# Mutations in a nanobody designed against a SufE family protein

The target was a SufE family protein from Actinomycetota.

Target sequence: MNLRATEIAEDFNFLPEKDRLQLLLEFSENLPPLDPKYGEHPELLERVEECQSPVFIAVDGTADQIRLHFSAPQEAPTTRGFASVLHSALDGLSAQEILDTSDDFPSALGLDKLISPLRVRGMRGMLARIKRKTRELNS

Starting nanobody, numbered sequentially rather than by an antibody scheme: EVQLVESGGGLVQPGGSLRLSCAASGGTLSNANVGWFRQAPGKEREFVAAILIKYGITAYADSVKGRFTISADNSKNTAYLQMNSLKPEDTAVYYCAKFGLVRYEDWGQGTLVTVSS

This is the structural model for those sequences.
Amino acid sequence: MNLRATEIAEDFNFLPEKDRLQLLLEFSENLPPLDPKYGEHPELLERVEECQSPVFIAVDGTADQIRLHFSAPQEAPTTRGFASVLHSALDGLSAQEILDTSDDFPSALGLDKLISPLRVRGMRGMLARIKRKTRELNS
Amino acid sequence: EVQLVESGGGLVQPGGSLRLSCAASGGTLSNANVGWFRQAPGKEREFVAAILIKYGITAYADSVKGRFTISADNSKNTAYLQMNSLKPEDTAVYYCAKFGLVRYEDWGQGTLVTVSS
């Protein structure tokens, strides 16, 4: 797992279990706003069907520097937090670094007892789609 | 390697206050995870408080919540534990620790706090 993903997982696990949601909500507050080009071209976004909330992603950039873009509603702060965590862990990495990120990274955050299995499955879906789009972009 | 030095311990009466300091040298506390832990004689070390400085997130053990406040001052490269409404049960050696990648830990030497009438 890449160094940034490892550090984020360590930050979550440093906190007592009961306090980890607070960190997720902090990530939620700091999700970067969607690049304006996707406001003008919403057809370039892919909906993450694994999420009950309307979460959208786009992947662009180059094989050496992948860029990640998320739209997630303020009304779904845990899902928005997961998107923000993935952005912090993966944005700007090479395609290979993203593809080498463990599929179990969502579970490494230690939130499984605090967050419904459905929402954790949504984060796994986001990661899987990021990896697929990364492969497609660089094939 | 970061070196951590605790200070501010001492003898205080129940209901009193103390402020502990954790000064770092040889590295920075910015972007660090800093915790305070304590160990009473014959007991295991227990978590007291944490601050994730890069996020501004704090956490506390239930036994101290509302009485203790953890903070950091990056300009002084120092973390603090303000301890109010002290009880005899708070008597312990207090340690600060800096945490980083994959269980890498730097610990201070400890400062004794005694709460006694």
């Amino acid at each position: 797992m890449n160094l940034r993903a490892t550090e984020i997982a360590e930050d979550f696990n440093f906190l007592p279990e009961k306090d980890r949601l607070q960190l997720l909500l902090e990530f939620s507050e700091n999700l970067p706003p969607l690049d304006p080009k996707y406001g003008e071209h919403p057809e370039l976004l892919e909906r993450v069907e694994e999420c009950q909330s309307p979460v959208f992603i786009a992947v662009d950039g180059t094989a050496d520097q992948i860029r990640l873009h998320f739209s997630a509603p303020q009304e779904a702060p845990t899902t928005r937090g997961f998107a923000s965590v993935l952005h912090s862990a993966l944005d700007g990495l090479s395609a290979q670094e993203i593809l080498d990120t463990s599929d179990d990274f969502p579970s490494a955050l230690g939130l499984d007892k605090l967050i419904s299995p459905l929402r954790v499955r949504g984060m796994r879906g986001m990661l899987a789609r990021i990896k697929r789009k990364t492969r497609e972009l660089n094939s | 390697e970061v070196q951590l030095v605790e200070s501010g311990g001492g003898l205080v009466q129940p209901g009193g206050s103390l402020r502990l300091s954790c000064a770092a040298s040889g590295g920075t506390l910015s972007n660090a995870n800093v915790g305070w832990f304590r160990q009473a004689p014959g007991k295991e070390r227990e978590f007291v408080a944490a601050i994730l400085i890069k996020y501004g997130i704090t956490a506390y053990a239930d036994s101290v919540k509302g009485r203790f406040t953890i903070s950091a001052d990056n300009s002084k490269n120092t973390a603090y534990l303000q301890m109010n409404s002290l009880k005899p049960e708070d008597t312990a050696v207090y340690y600060c620790a800096k945490f980083g990648l994959v269980r890498y830990e730097d610990w201070g030497q400890g400062t004794l706090v005694t709460v006694s009438s």

All structures and binding effects described here were computed, not measured.

## Asn33 to Pro

The binding prediction for Asn33 to Pro, in the binder's CDR1, was a large loss. In the starting design, which served as the parent, Asn33 formed a hydrogen bond with target Asp11 and lay against target Phe14. The mutant could not be placed reliably on the target. Proline cannot donate a hydrogen bond and also restricts the backbone, and either property may have contributed. The parent was retained.

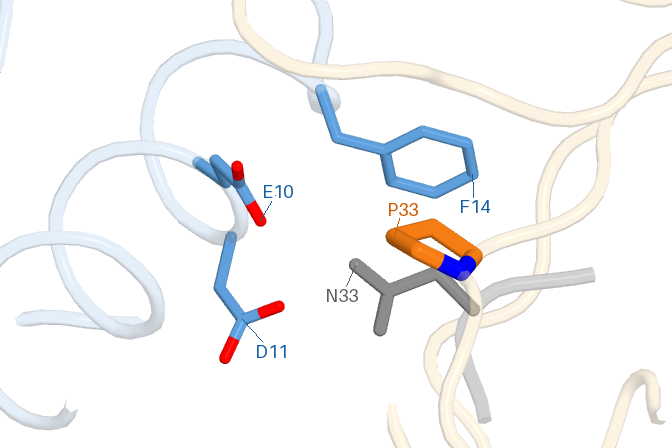
Asn33 to Pro, with the old side chain in gray, the new one in orange and target Glu10, Asp11 and Phe14 in blue. The close-ups each come from a single predicted structure, whose polar contacts are dashed; the description keeps to bonds found in a majority of the models.

## Tyr55 to Leu

Tyr55 to Leu, in CDR2, appeared to impair predicted binding severely. The parent's tyrosine made a hydrogen bond to target Asp11 and rested against target Asp11, Leu23, Glu26 and Phe27. No dependable binding arrangement emerged for the mutant, which was discarded. Leucine is hydrophobic but has neither the ring nor the hydroxyl, which suggested that this partly acidic, partly nonpolar patch needed more than hydrophobicity.

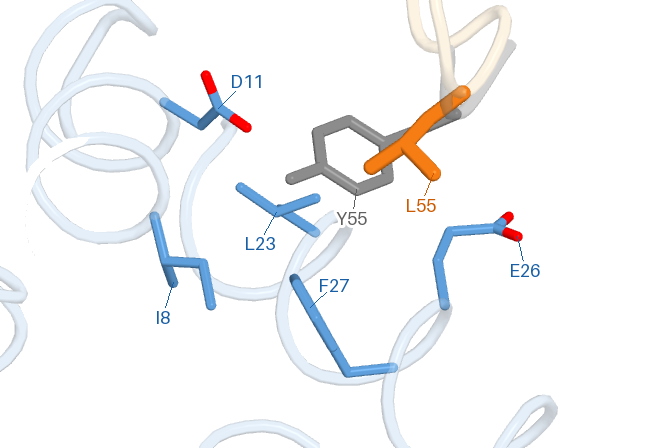
Tyr55 to Leu, shown with target Ile8, Asp11, Leu23, Glu26 and Phe27.

## Thr58 to Val

Modelled binding after Thr58 to Val was on par with that of the parent. This CDR2 residue only grazed target Gln22, as did the similarly sized valine, so exchanging a hydroxyl for a methyl group probably mattered little to the interface. Binder Lys65 came close to the likewise positive target Lys18 without an evident net cost. The mutation was not carried forward.

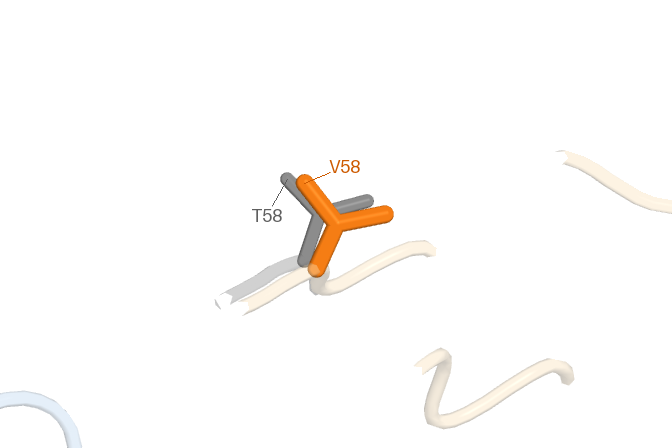
Thr58 to Val, with no target residue near enough to be drawn.

## Ala59 to Lys

For Ala59 to Lys, the model returned greatly impaired binding. In the parent, this CDR2 alanine sat against target Pro16 and Asp19, whereas the mutant had no well-defined position on the target. Although lysine could in principle pair with the aspartate, its long side chain may not have fitted where a methyl group had been. Ala59 was kept.

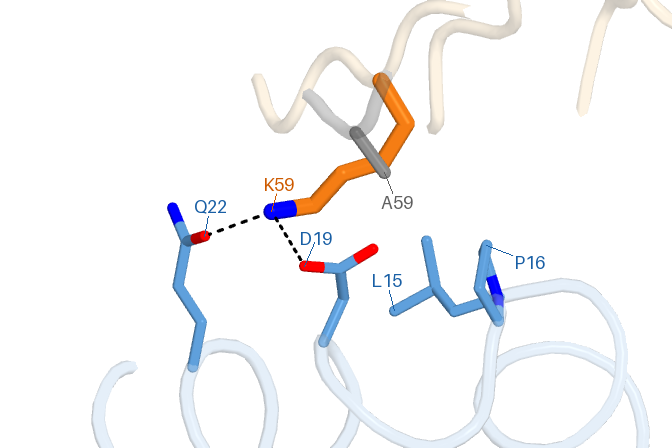
Ala59 to Lys, shown with target Leu15, Pro16, Asp19 and Gln22.

## Phe99 to Tyr

After Phe99 to Tyr, in CDR3, the binder was predicted to hold the target more loosely than the parent did. Both aromatic side chains contacted target Phe14. In the mutant, binder Tyr104 also met Phe14, while binder Leu101 lost its contact with target Glu7. The added hydroxyl may have shifted the loop unfavorably, although the contacts did not establish a cause. The parent was unchanged.

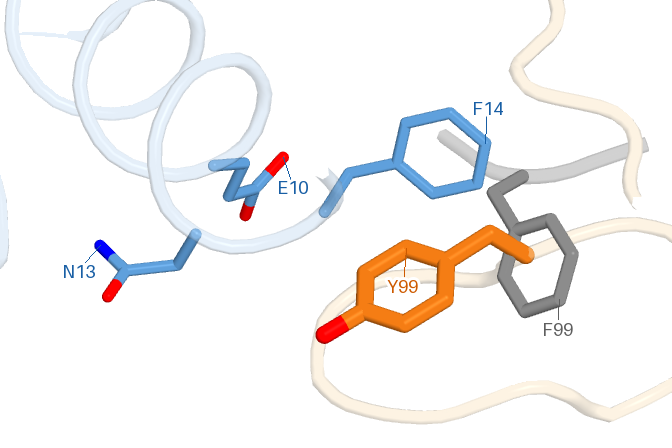
Phe99 to Tyr, shown with target Glu10, Asn13 and Phe14.

## Lys54 to Phe

Computed affinity after Lys54 to Phe was sharply reduced. The CDR2 lysine had formed a salt bridge with target Asp11, and phenylalanine found no consistent partner. Elsewhere, binder Tyr104 gained contact with target Phe14, and binder Leu101 parted from target Glu7. Removing a positive charge that faced an acidic helix was the likeliest reason for the loss, and the mutant was set aside.

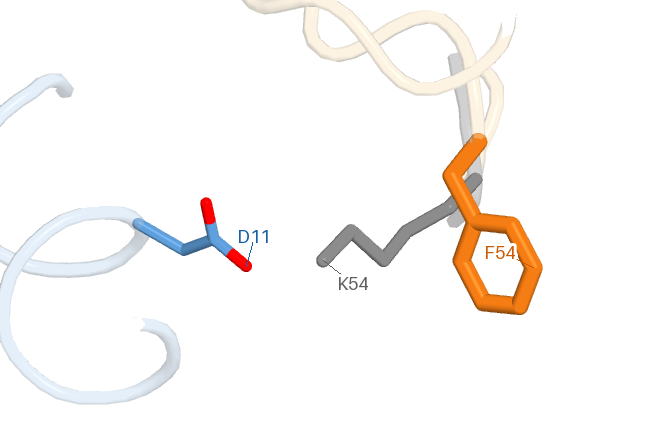
Lys54 to Phe, shown with target Asp11.

## Tyr55 to Val

The prediction for Tyr55 to Val was a large loss of binding, and the mutant's placement on the target was uncertain. Valine is short, branched and nonpolar, so it could not replace the hydrogen bond to target Asp11 and probably could not span the surface of target Leu23, Glu26 and Phe27. The result agreed with that for leucine, and tyrosine stayed.

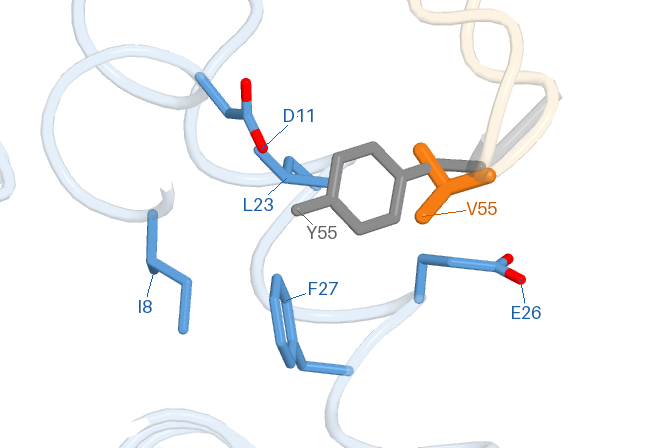
Tyr55 to Val, laid onto the parent's pose, with target Ile8, Asp11, Leu23, Glu26 and Phe27.

## Val102 to Asn

Val102 to Asn, in CDR3, appeared to improve modelled binding. Valine and asparagine each made a backbone hydrogen bond to target Glu10, so the contacts did not explain the gain. A polar amide may have suited the surroundings of this acidic residue better than a hydrophobic side chain, or asparagine may have accommodated the loop's conformation more easily. This mutant became the parent.

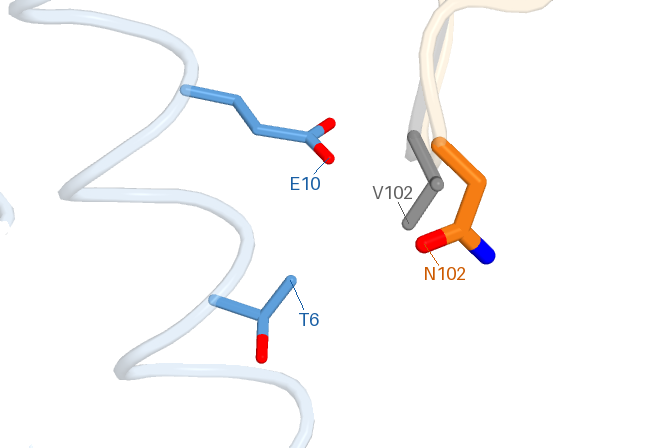
Val102 to Asn, shown with target Thr6 and Glu10.

## Leu52 to Ile

Predicted binding after Leu52 to Ile was worse than that of the new parent. At this CDR2 position, both isomers nestled against target Asp11, Phe14 and Leu15. However, binder Tyr55 lost both its hydrogen bond and its packing with Asp11. Moving the branch point nearer the backbone may thus have disturbed a neighbor while preserving the residue's own contacts. Leu52 was retained.

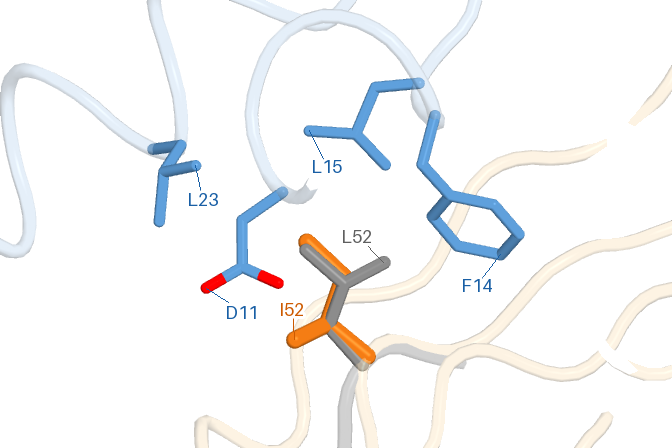
Leu52 to Ile, shown with target Asp11, Phe14, Leu15 and Leu23.

## Asn33 to Pro in the Asn102 parent

For Asn33 to Pro in this parent, the computed result was again severely impaired binding. This time the complex could be modelled, and proline kept the contact with target Phe14 but lacked the hydrogen bond to target Asp11. Binder Tyr104 also reached Phe14, and binder Leu101 left target Glu7. The two proline mutants suggested that this position needed its hydrogen bond, its backbone freedom or both. The mutation was rejected.

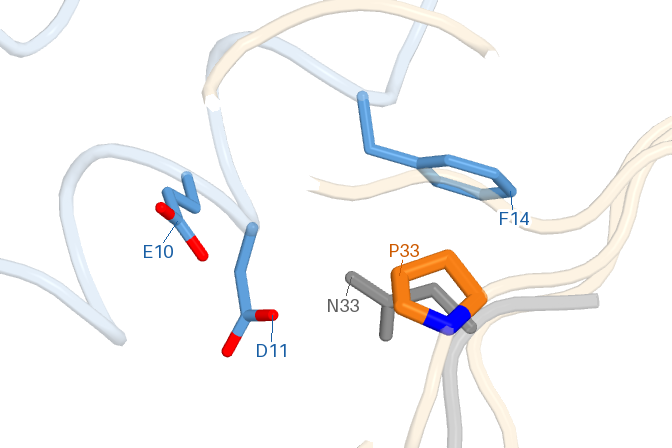
Asn33 to Pro, shown with target Glu10, Asp11 and Phe14.

## Tyr55 to Leu in the Asn102 parent

After Tyr55 to Leu, the binder was expected to grip the target far more loosely than the parent did. Here tyrosine formed a hydrogen bond with target Asp11 and lay against target Asp11, Leu23 and Phe27, while leucine once more gave no trustworthy complex. Asn102 evidently did not compensate for the missing tyrosine, and the parent stood.

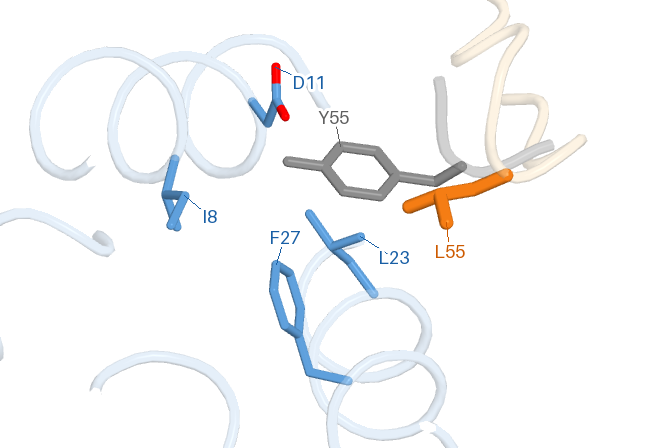
Tyr55 to Leu, shown with target Ile8, Asp11, Leu23 and Phe27.

## Lys54 to Arg

Predicted affinity after Lys54 to Arg was reduced. In this parent, lysine formed salt bridges with target Glu7 and Asp11. Arginine kept both and added packing against Glu7, so the contacts did not account for the decline. The loss was smaller than with phenylalanine in the earlier parent, suggesting that charge mattered most but that the broader guanidinium group fitted less well than an amine. Lysine was kept.

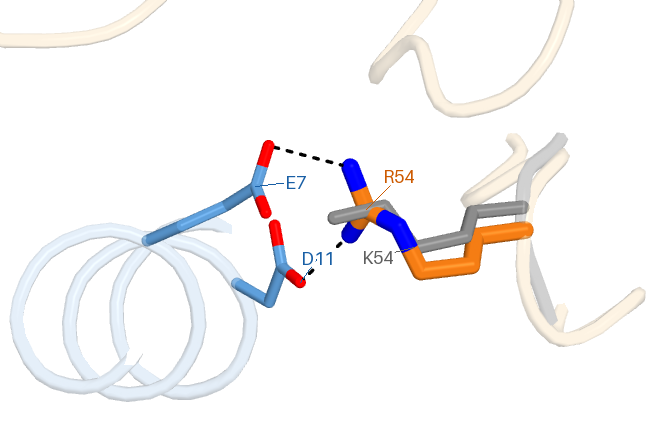
Lys54 to Arg, shown with target Glu7 and Asp11.

## Ala59 to Tyr

The computed verdict on Ala59 to Tyr was a large loss of binding. Alanine had fitted against target Pro16 and Asp19, and no reliable complex was obtained with tyrosine. Since a flexible, charged residue and a neutral, aromatic one had both fared badly here, limited space was the simplest shared explanation. The mutant was dropped.

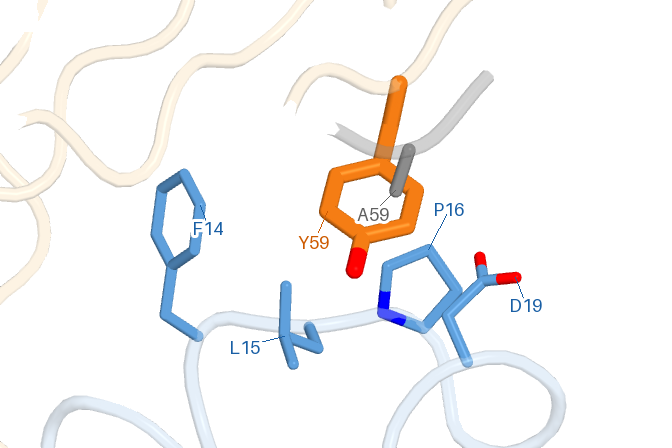
Ala59 to Tyr, shown with target Phe14, Leu15, Pro16 and Asp19.

## Tyr55 to His

Tyr55 to His appeared to weaken predicted binding greatly. Histidine kept the contacts with target Leu23 and Phe27, but exchanged tyrosine's packing and hydrogen bond at target Asp11 for the same interactions at target Glu26. Binder Leu52 gained contact with Leu23 and binder Tyr104 with target Phe14, while binder Ile57 lost Glu26. Binder Leu101 gained a backbone hydrogen bond to target Glu10 and lost contact with target Glu7. A polar ring was therefore insufficient, perhaps because it was too short to reach Asp11. Tyr55 remained.

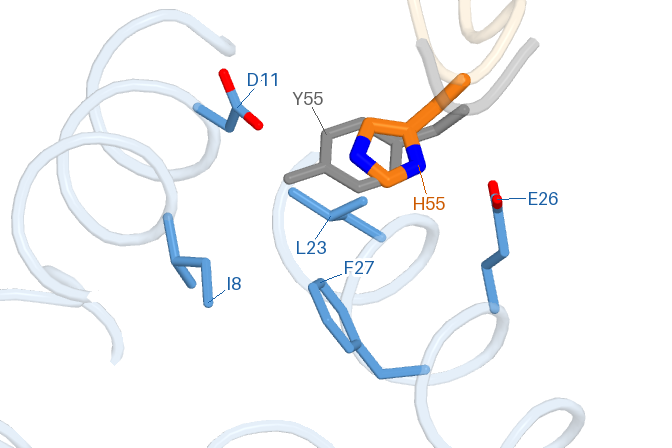
Tyr55 to His, shown with target Ile8, Asp11, Leu23, Glu26 and Phe27.

## Phe99 to Gly

Modelled binding after Phe99 to Gly was better than that of the parent. Glycine only brushed target Phe14, against which the ring had rested, but binder Arg103 now lay against target Asn13 and formed a hydrogen bond to its backbone. Binder Leu52 also reached target Leu23. In exchange, binder Ala59 lost contact with target Pro16, binder Leu101 lost target Glu7, and binder Asn102 lost its backbone hydrogen bond to target Glu10. Given that the larger tyrosine had been unfavorable, less bulk or more flexibility may have let CDR3 settle into a better arrangement. The mutation was kept.

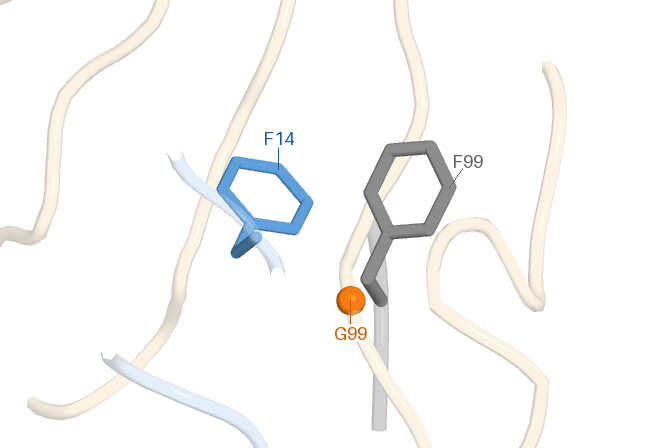
Phe99 to Gly, shown with target Phe14.

## Val102 to Asn with Phe99 to Gly

The best design carried these two CDR3 mutations. Its predicted binding was far better than that of the starting nanobody, and its interface was modelled with confidence.

Final sequence: EVQLVESGGGLVQPGGSLRLSCAASGGTLSNANVGWFRQAPGKEREFVAAILIKYGITAYADSVKGRFTISADNSKNTAYLQMNSLKPEDTAVYYCAKGGLNRYEDWGQGTLVTVSS

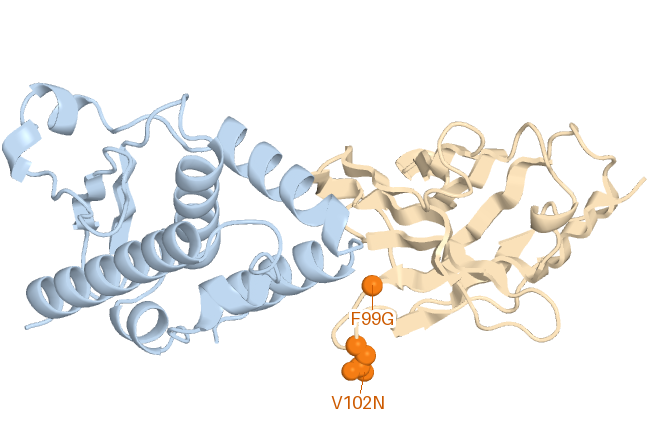
The whole final complex, with the target in pale blue, the binder in pale orange and the Val102 to Asn and Phe99 to Gly mutations as orange spheres.

The predictions favored a binder that surrounded target Asp11 with polar partners and covered the adjacent hydrophobic residues. Binder Asn33 and Tyr55 supplied hydrogen bonds, and Lys54 a salt bridge. Binder Ala50 and Leu52 covered target Phe14, with Leu52 extending to target Leu15 and Leu23, and Tyr55 to target Leu23 and Phe27. The small binder Ala59 fitted against target Asp19, while binder Phe47, Ile57 and Tyr60 made further contacts whose importance was not tested.

In CDR3, the predictions favored glycine at position 99 and the polar asparagine at 102. With these in place, binder Arg103 and Tyr104 formed hydrogen bonds to the target backbone from Asn13 to Leu15, although Arg103 lay near the like charge of target Arg20. The binder changes to avoid, by the same predictions, were proline at 33, isoleucine at 52, loss of the charge or even arginine at 54, shorter replacements for tyrosine at 55, bulky residues at 59 and tyrosine at 99.